Engineer: A phenylalanine sits on a strand of our target, a DKNYY family protein from Lishizhenia, amid a site of hydrophobic and charged side chains.

The target sequence is: MKFLRYLILPLLLFSCKKEATTIDFGYDYFGLQEGRFVVYDGMYIFHDKNLVPAHDTTFYKLKTLVGKDYIDNSGRTAREFTRFLWNDATQEWEFKDLYTAIIDGGKAELVEENQRRIKLVFAVTEDKTWDENAYNTQEEINCRYASIGASRTINGIALDTTVAVIKNEYFTFYDHERSYEVYAKGVGMVKKYYQDLRILGEDSTVIETGIEEFLTLTDFGIE

The starting minibinder, 82 residues long, is: MSDEKVTARFYVDVTNAEGKTVPYLIEEEVPADITDAQVDNIIYAIKVGLFMALTDGDDPDFKDKGITSMIIRPHVEGRDDD

Modelled complex:
């Protein structure tokens, strides 16, 4: 039996039913394997209706890299999570910043400049809602899952199992705030959209000021 | 103000990380009195839509090469805004 290493002796159907009580928590959506890198195409738009151009667009490439583990100040096992920007002039990845990535207490956290953000809550199921900012002092960002287990093709890359995290859908006459992130099993984040816009109240097609950010997977692997 | 419509053409050049530029043309029916701010909003919508379409799909010029620039040049029929 090829499955002896996995406790798969010629198991009866009842053994398969016992395995069905095993919960897939979805930890693999966060991509914390040492050496995991992910590369993105980025588009950042700065909006200001009084400027020329009113929608100032910047394209960039971003790389993330999961590094070594260490014990943080709270005694938790953490990993370095480094971000790089591609420099077209030098043809090199340049250091951008260093985050800490943690899975602890049923949550995936990304820590930037002492701001703990809850990116995923495990198990990954439709009933989960959480505040991304529950562990810091920033305004609540209400998060929920959508499209759990969906297959996607992003930039020609087939991703068998993904989940969307829908964040902070807040709309008034004057403010449009929303974001989403998509995570793929065995990879990590594969897509991001972020908007924070001030809208002219009389005409919802006019953006007074704000930002938008788009990230889309282009490559991933192990270094 | 005017319910007269004209064609606006948006000439789009998208450049990938290998330095190849791919042209697109997008045509829209717009009011003849469309403002520059309204044209800028259409340009913005084109940038967003095209970025999403090219980076989410199987386009052989972008699917593993990325986008490094996108330049959009509008032309509204009946205007002298060369």
């Amino acid at each position: 039996m090829k499955f002896l290493r996995y406790l798969i002796l010629p198991l009866l159907l009842f053994s398969c039913k016992k395995e069905a009580t095993t919960i897939d928590f979805g930890y693999d959506y966060f991509g914390l394997q040492e050496g995991r890198f992910v590369v993105y195409d980025g588009m950042y738009i700065f909006h200001d209706k009084n400027l020329v151009p009113a929608h100032d667009t910047t394209f960039y490439k971003l790389k993330t890299l999961v590094g070594k583990d260490y014990i943080d100040n709270s005694g938790r096992t953490a990993r370095e999570f480094t971000r790089f920007l591609w420099n077209d002039a030098t043809q090199e990845w340049e250091f951008k910043d260093l985050y800490t990535a943690i899975i602890d207490g049923g949550k995936a956290e990304l820590v930037e400049e002492n701001q703990r953000r809850i990116k995923l809550v495990f198990a990954v199921t439709e009933d989960k809602t959480w505040d991304e900012n529950a562990y810091n002092t920033q305004e609540e960002i209400n998060c929920r899952y959508a499209s759990i287990g969906a297959s996607r093709t992003i930039n020609g890359i087939a991703l068998d199992t993904t989940v969307a995290v829908i964040k902070n859908e807040y709309f008034t006459f004057y403010d449009h705030e929303r974001s989403y992130e998509v995570y793929a099993k065995g990879v990590g984040m594969v897509k991001k959209y972020y908007q924070d816009l001030r809208i002219l109240g009389e005409d919802s097609t006019v953006i007074e000021t704000g930002i938008e950010e788009f990230l889309t997977l282009t490559d991933f692997g192990i270094e | 103000m005017s319910d007269e419509k004209v064609t606006a053409r948006f000439y789009v050049d998208v450049t990938n990380a290998e330095g190849k530029t791919v042209p697109y043309l997008i045509e829209e029916e717009v009011p003849a009195d469309i403002t520059d701010a309204q044209v800028d909003n259409i340009i913005y919508a084109i940038k967003v839509g095209l970025f999403m379409a090219l980076t989410d799909g199987d386009d052989p010029d972008f699917k593993d090469k990325g986008i490094t620039s996108m330049i959009i040049r509008p032309h509204v029929e009946g205007r002298d805004d060369d």

How do they meet?

Analyst: All structures and binding effects here are computed, so they are presumably sensible guesses, but none is measured. The binder's first helix lies against the target's strands, with binder Val48 and Phe51 on that phenylalanine, Phe214. The loop after the helix reaches target Asn155 and Gly156.

Engineer: The first trial puts threonine in place of Asp56, in that binder loop. What happens?

Analyst: Predicted binding is about the same. Asp56 forms a salt bridge with target Lys191; threonine trades it for a backbone hydrogen bond with target Asn155.

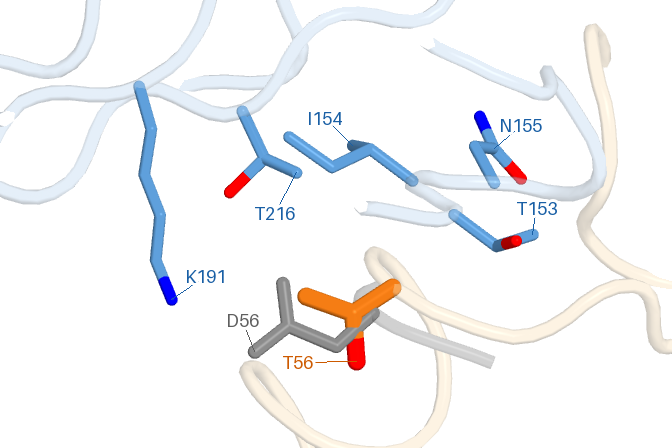
Threonine in place of Asp56 near target Asn155 and Lys191, with the old side chain gray, the new orange and target residues blue. Dashes in these pictures mark polar contacts in a single prediction; some don't hold up in repeat predictions, and the text doesn't count them.

Engineer: And glutamine in place of Asp56?

Analyst: Again, predicted binding holds level. Neutral glutamine only grazes target Lys191 and its neighbors.

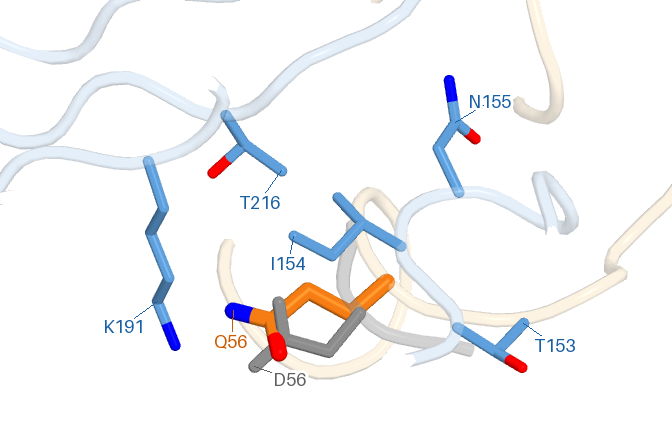
Glutamine in place of Asp56, with target Ile154 and Lys191.

Engineer: Asparagine in place of Asp56?

Analyst: No real change in predicted binding. Asparagine keeps the shape without the charge, so the lost salt bridge seems to contribute little here.

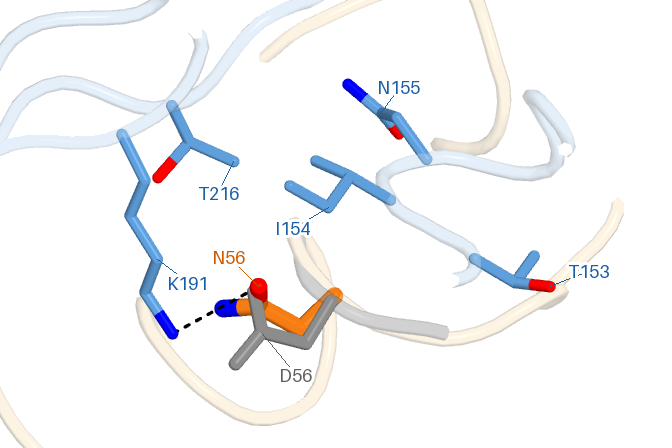
Asparagine in place of Asp56, with target Lys191 and Thr216.

Engineer: Further along the loop, arginine in place of Lys63?

Analyst: Binding is predicted to stay similar. Lysine rests against target Gly156, while arginine, also positive, merely brushes it.

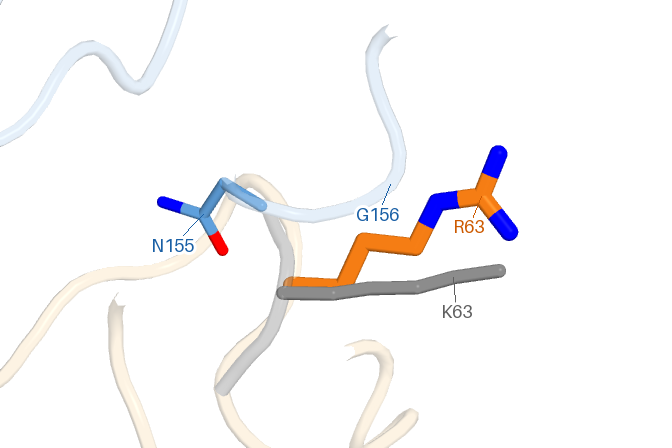
Arginine in place of Lys63, with target Asn155 and Gly156.

Engineer: Next door, asparagine in place of Phe62?

Analyst: Predicted binding hardly moves. Either residue just skims target Asn155. Binder Asp64 nears the like-charged target Asp219, and binder Phe51 loses target Gly42. The starting design remains the running best.

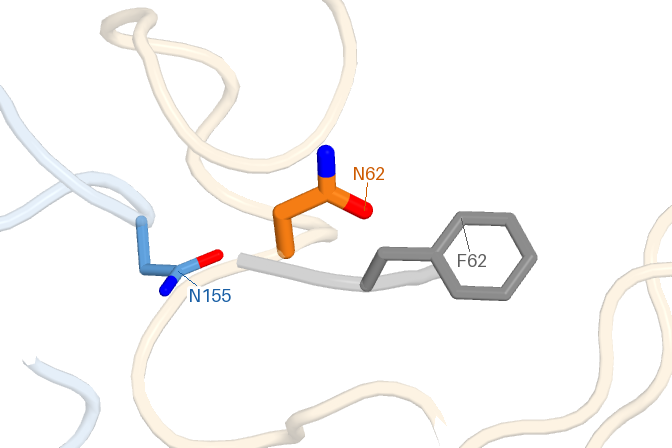
Asparagine in place of Phe62, with target Asn155.

Engineer: What about arginine in place of Lys63, tyrosine in place of Gly66 and proline in place of Ile67, together?

Analyst: Predicted binding is weaker, with no reliable placement of the binder. Ile67 normally lies against target Phe59. Since arginine alone is tolerated, I suspect the bulky tyrosine or rigid proline, but cannot separate them.

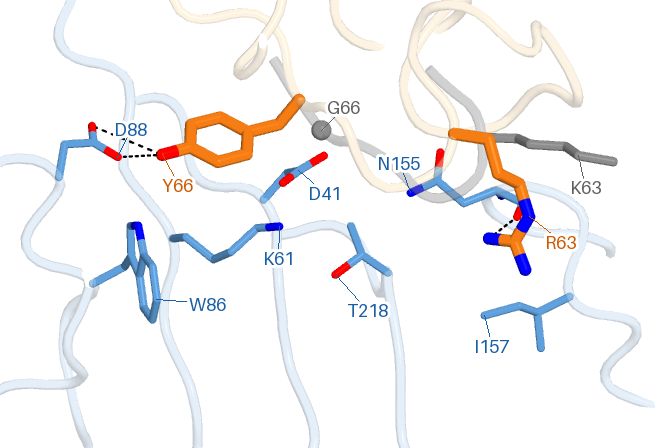
Tyrosine in place of Gly66 and arginine in place of Lys63, with target Asp41, Asn155 and Thr218.

Engineer: On the helix, tryptophan in place of Phe51?

Analyst: This gives stronger predicted binding and joins the running best. Phenylalanine covers target Asp41, Gly42, Met43, Phe59 and Phe214. Tryptophan keeps those and reaches target Leu215 and Thr216. Target Gly42, having no side chain, probably leaves room for the larger ring.

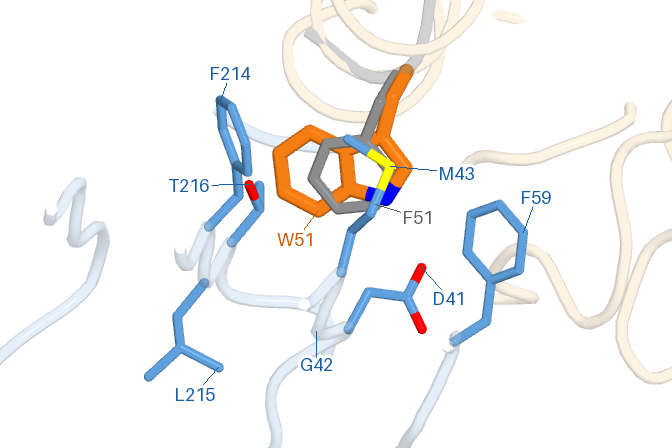
Tryptophan in place of Phe51, with target Gly42, Met43, Phe59, Phe214 and Thr216.

Engineer: Earlier in the helix, lysine in place of Asp40?

Analyst: Binding is predicted to be weaker. Aspartate lightly touches target Ala54 and His55, lysine only His55. Binder Lys47 gains a hydrogen bond to the His55 backbone, but binder Trp51 loses target Thr216, hinting that the helix shifts.

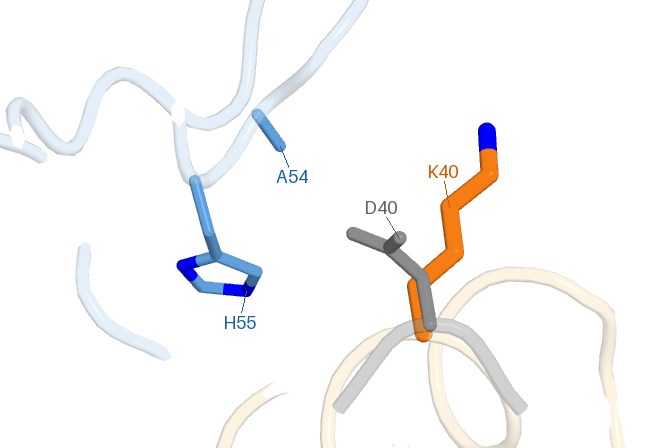
Lysine in place of Asp40, with target Ala54 and His55.

Engineer: And asparagine in place of Phe62 again, now with Trp51?

Analyst: This time predicted binding is stronger, and the substitution stays. Asparagine only brushes target Asn155 and Gly156, but binder Thr55 now settles against Asn155. The effect may be indirect, and it apparently depends on the rest of the binder.

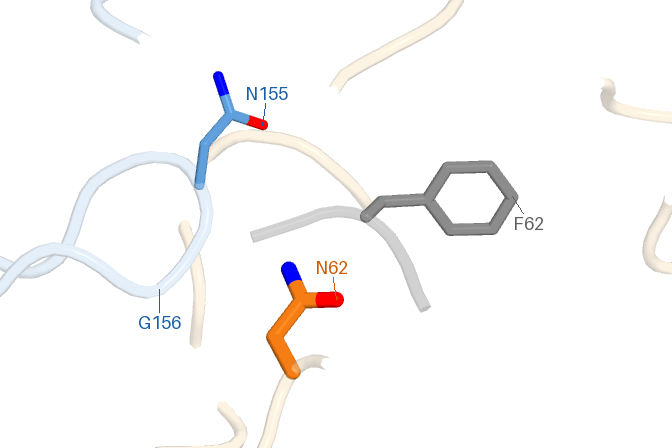
Asparagine in place of Phe62, with target Asn155 and Gly156 and the old binder laid onto the new pose.

Engineer: At the helix's end, serine in place of Thr55?

Analyst: Predicted binding is essentially unchanged, so threonine stays. Serine stops packing against target Asn155 but keeps their backbone hydrogen bond and the contact with target Thr216. The methyl group looks dispensable.

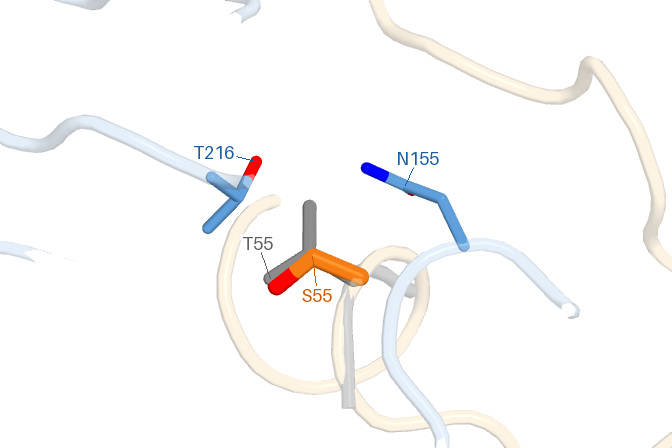
Serine in place of Thr55, with target Asn155 and Thr216.

Engineer: Next come glutamine in place of Asn41, glutamate in place of Lys65 and leucine in place of Ile67.

Analyst: Predicted binding is far weaker. Gln41 loses the hydrogen bond to target His55, and Glu65 makes no lasting contact. Leu67 gives up isoleucine's backbone hydrogen bond to target Asp41 and its snug fit against Phe59. Binder Asp64 also approaches that negative Asp41. No single substitution can take the blame.

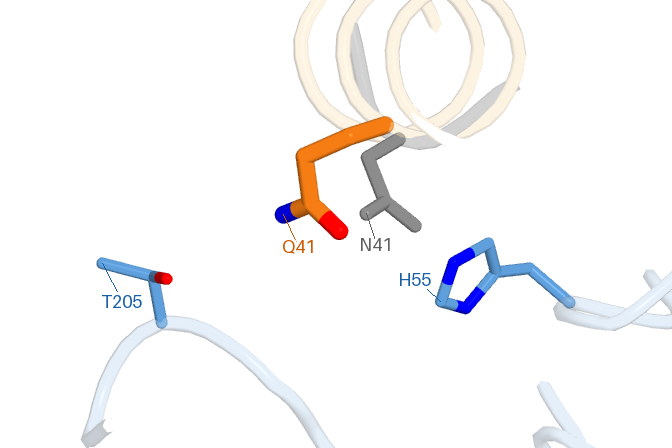
Glutamine in place of Asn41, with target His55 and Thr205.

Engineer: How about glutamate in place of Tyr44, glycine in place of Asp56 and valine in place of Ile67?

Analyst: Much weaker predicted binding, and the binder's position becomes uncertain. Tyr44, on the helix, lies against target Ile45, His47, His55 and Ile207 and hydrogen-bonds to Glu212. Glutamate would remove that ring and might repel Glu212, though the other substitutions could contribute.

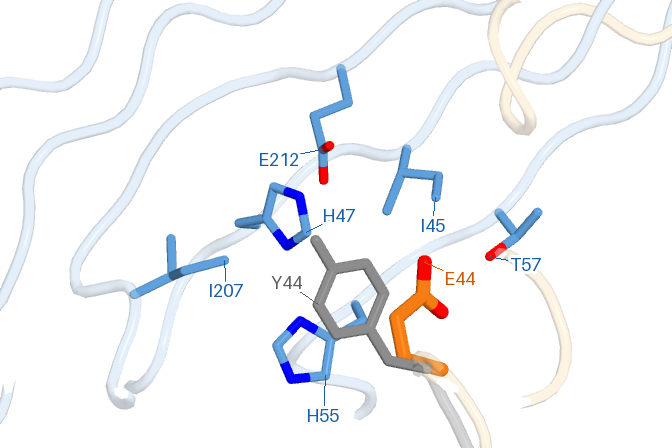
Glutamate in place of Tyr44, laid onto the earlier design's pose, with target Ile45, His47, His55 and Glu212.

Engineer: In another binder loop, serine in place of Ala17?

Analyst: Predicted binding comes out stronger, so serine enters the running best. Alanine grazes target Lys61; serine also grazes Asp41. A hydroxyl could suit these charged neighbors, but such faint contacts don't explain the gain.

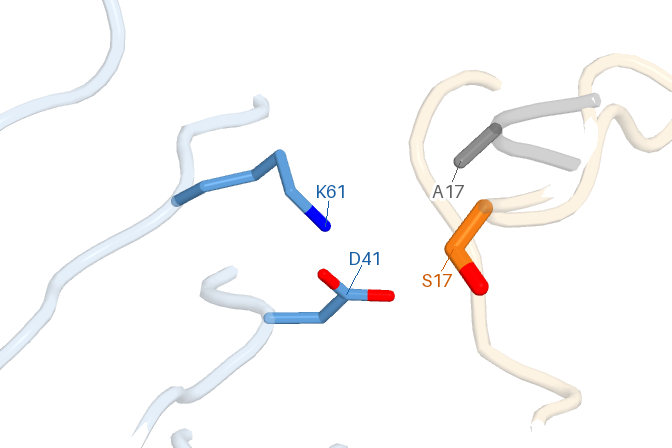
Serine in place of Ala17, with target Asp41 and Lys61.

Engineer: Aspartate in place of Lys65?

Analyst: That makes predicted binding weaker. Lysine reaches lightly to target Asn155 and Thr218, whereas aspartate holds no contact. A short, negative side chain may be ill suited near target Asp41.

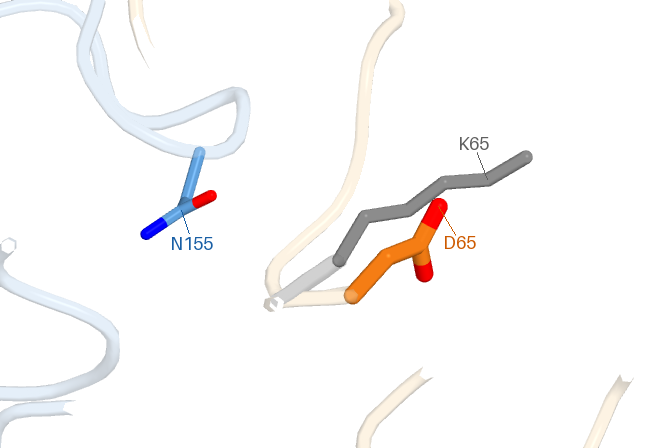
Aspartate in place of Lys65, with target Asn155.

Engineer: Glutamate in place of Ile67?

Analyst: Predicted binding is far weaker. The backbone hydrogen bond to target Asp41 survives, and binder Gly66 adds another. But the side chain leaves target Phe59 and brings negative charge beside Asp41, probably exchanging hydrophobic contact for repulsion.

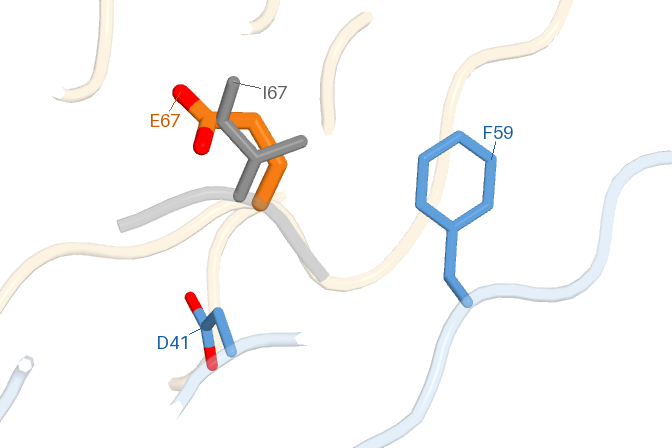
Glutamate in place of Ile67, with target Asp41 and Phe59.

Engineer: Arginine in place of Tyr44?

Analyst: Here binding is predicted to be much weaker. Arginine forms a salt bridge with target Glu212 and still meets His47 and His55, but loses Ile45 and Ile207. A charge pair apparently cannot replace the ring's broad hydrophobic contact.

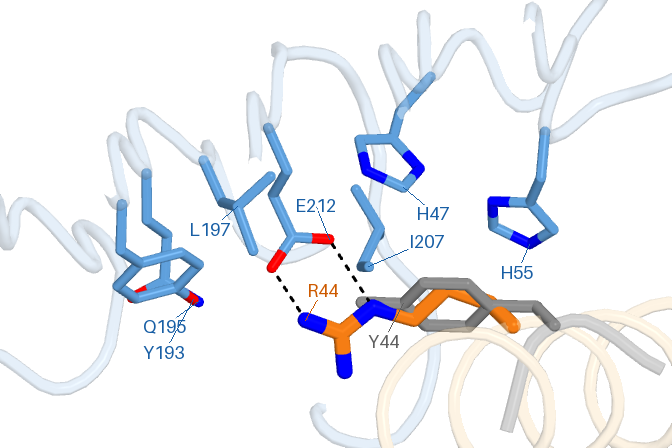
Arginine in place of Tyr44, with target His47, His55, Ile207 and Glu212.

Engineer: Glycine in place of Asp64?

Analyst: Stronger predicted binding makes this the running best. Aspartate scarcely meets target Asn155, while glycine forms a backbone hydrogen bond with it. Binder Gly57 and Lys63 also engage target Gly156. Added flexibility or the removal of negative charge may let the loop settle.

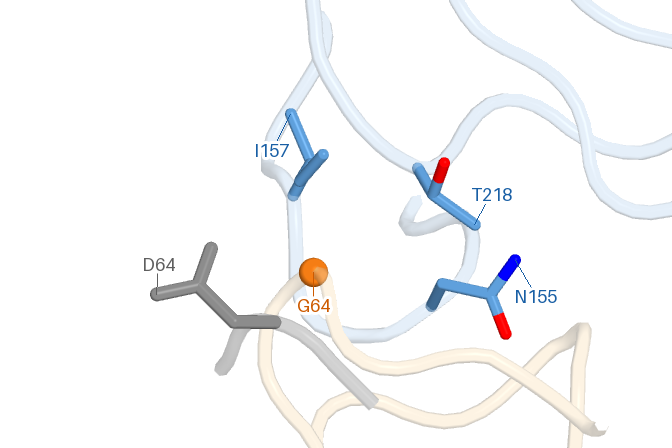
Glycine in place of Asp64, with target Asn155, Ile157 and Thr218.

Engineer: And lysine in place of Leu54, glutamate in place of Asp56 and leucine in place of Gly64?

Analyst: Predicted binding is stronger, and all three are kept. The longer Glu56 pairs with target Arg152 as well as Lys191 and lies against Ile154. Lys54, like leucine before it, only grazes target Asn155, and Leu64 loses glycine's hydrogen bond. The loop's contacts shift: binder Gly57 bonds to target Thr153 instead of Gly156, and binder Lys65 and Gly66 engage Asn155. Glu56 is a plausible contributor, but nothing isolates it.

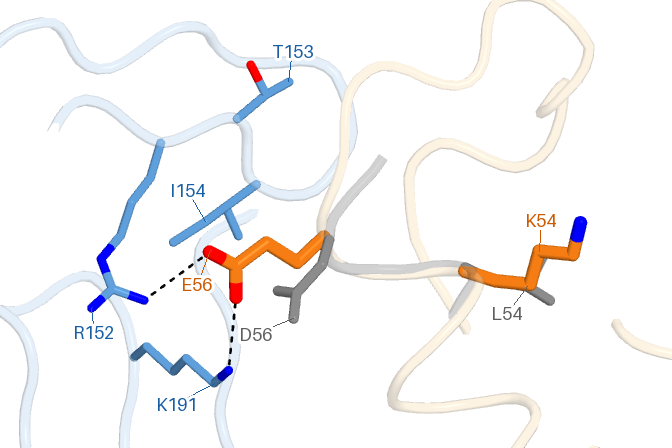
Glutamate in place of Asp56 and lysine in place of Leu54, with target Arg152, Ile154 and Lys191.

Engineer: Which design is best overall?

Analyst: That last one, carrying Ser17, Trp51, Lys54, Glu56, Asn62 and Leu64. Its modelled interface is confident, and predicted binding is far stronger than at the start.

Its sequence is: MSDEKVTARFYVDVTNSEGKTVPYLIEEEVPADITDAQVDNIIYAIKVGLWMAKTEGDDPDNKLKGITSMIIRPHVEGRDDD

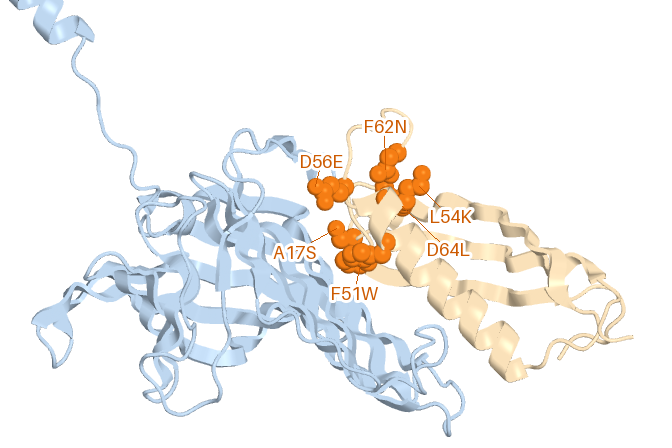
The final complex, with the target pale blue, the binder pale orange and side chains that differ from the start as orange spheres.

Engineer: So what does this target want?

Analyst: The predictions favor two aromatic anchors on the binder's helix: tryptophan at 51, across target Met43, Phe59 and Phe214, and tyrosine at 44, against target Ile45 and Ile207 and bonded to Glu212. Hydrophobic Val48, Ile67 and Met70 of the binder cover the target's phenylalanines, while binder Asn41 and Lys47 hydrogen-bond to target His55 and Thr57.

They also favor serine at binder position 17, asparagine at 62 alongside Trp51, and a loop whose backbone meets target Thr153 and Asn155. Glutamate fits at 56, with the caveat that it arrives with other substitutions. Avoid trading binder Tyr44 or Ile67 for a charged residue, putting lysine at 40, or placing an acidic side chain at 65.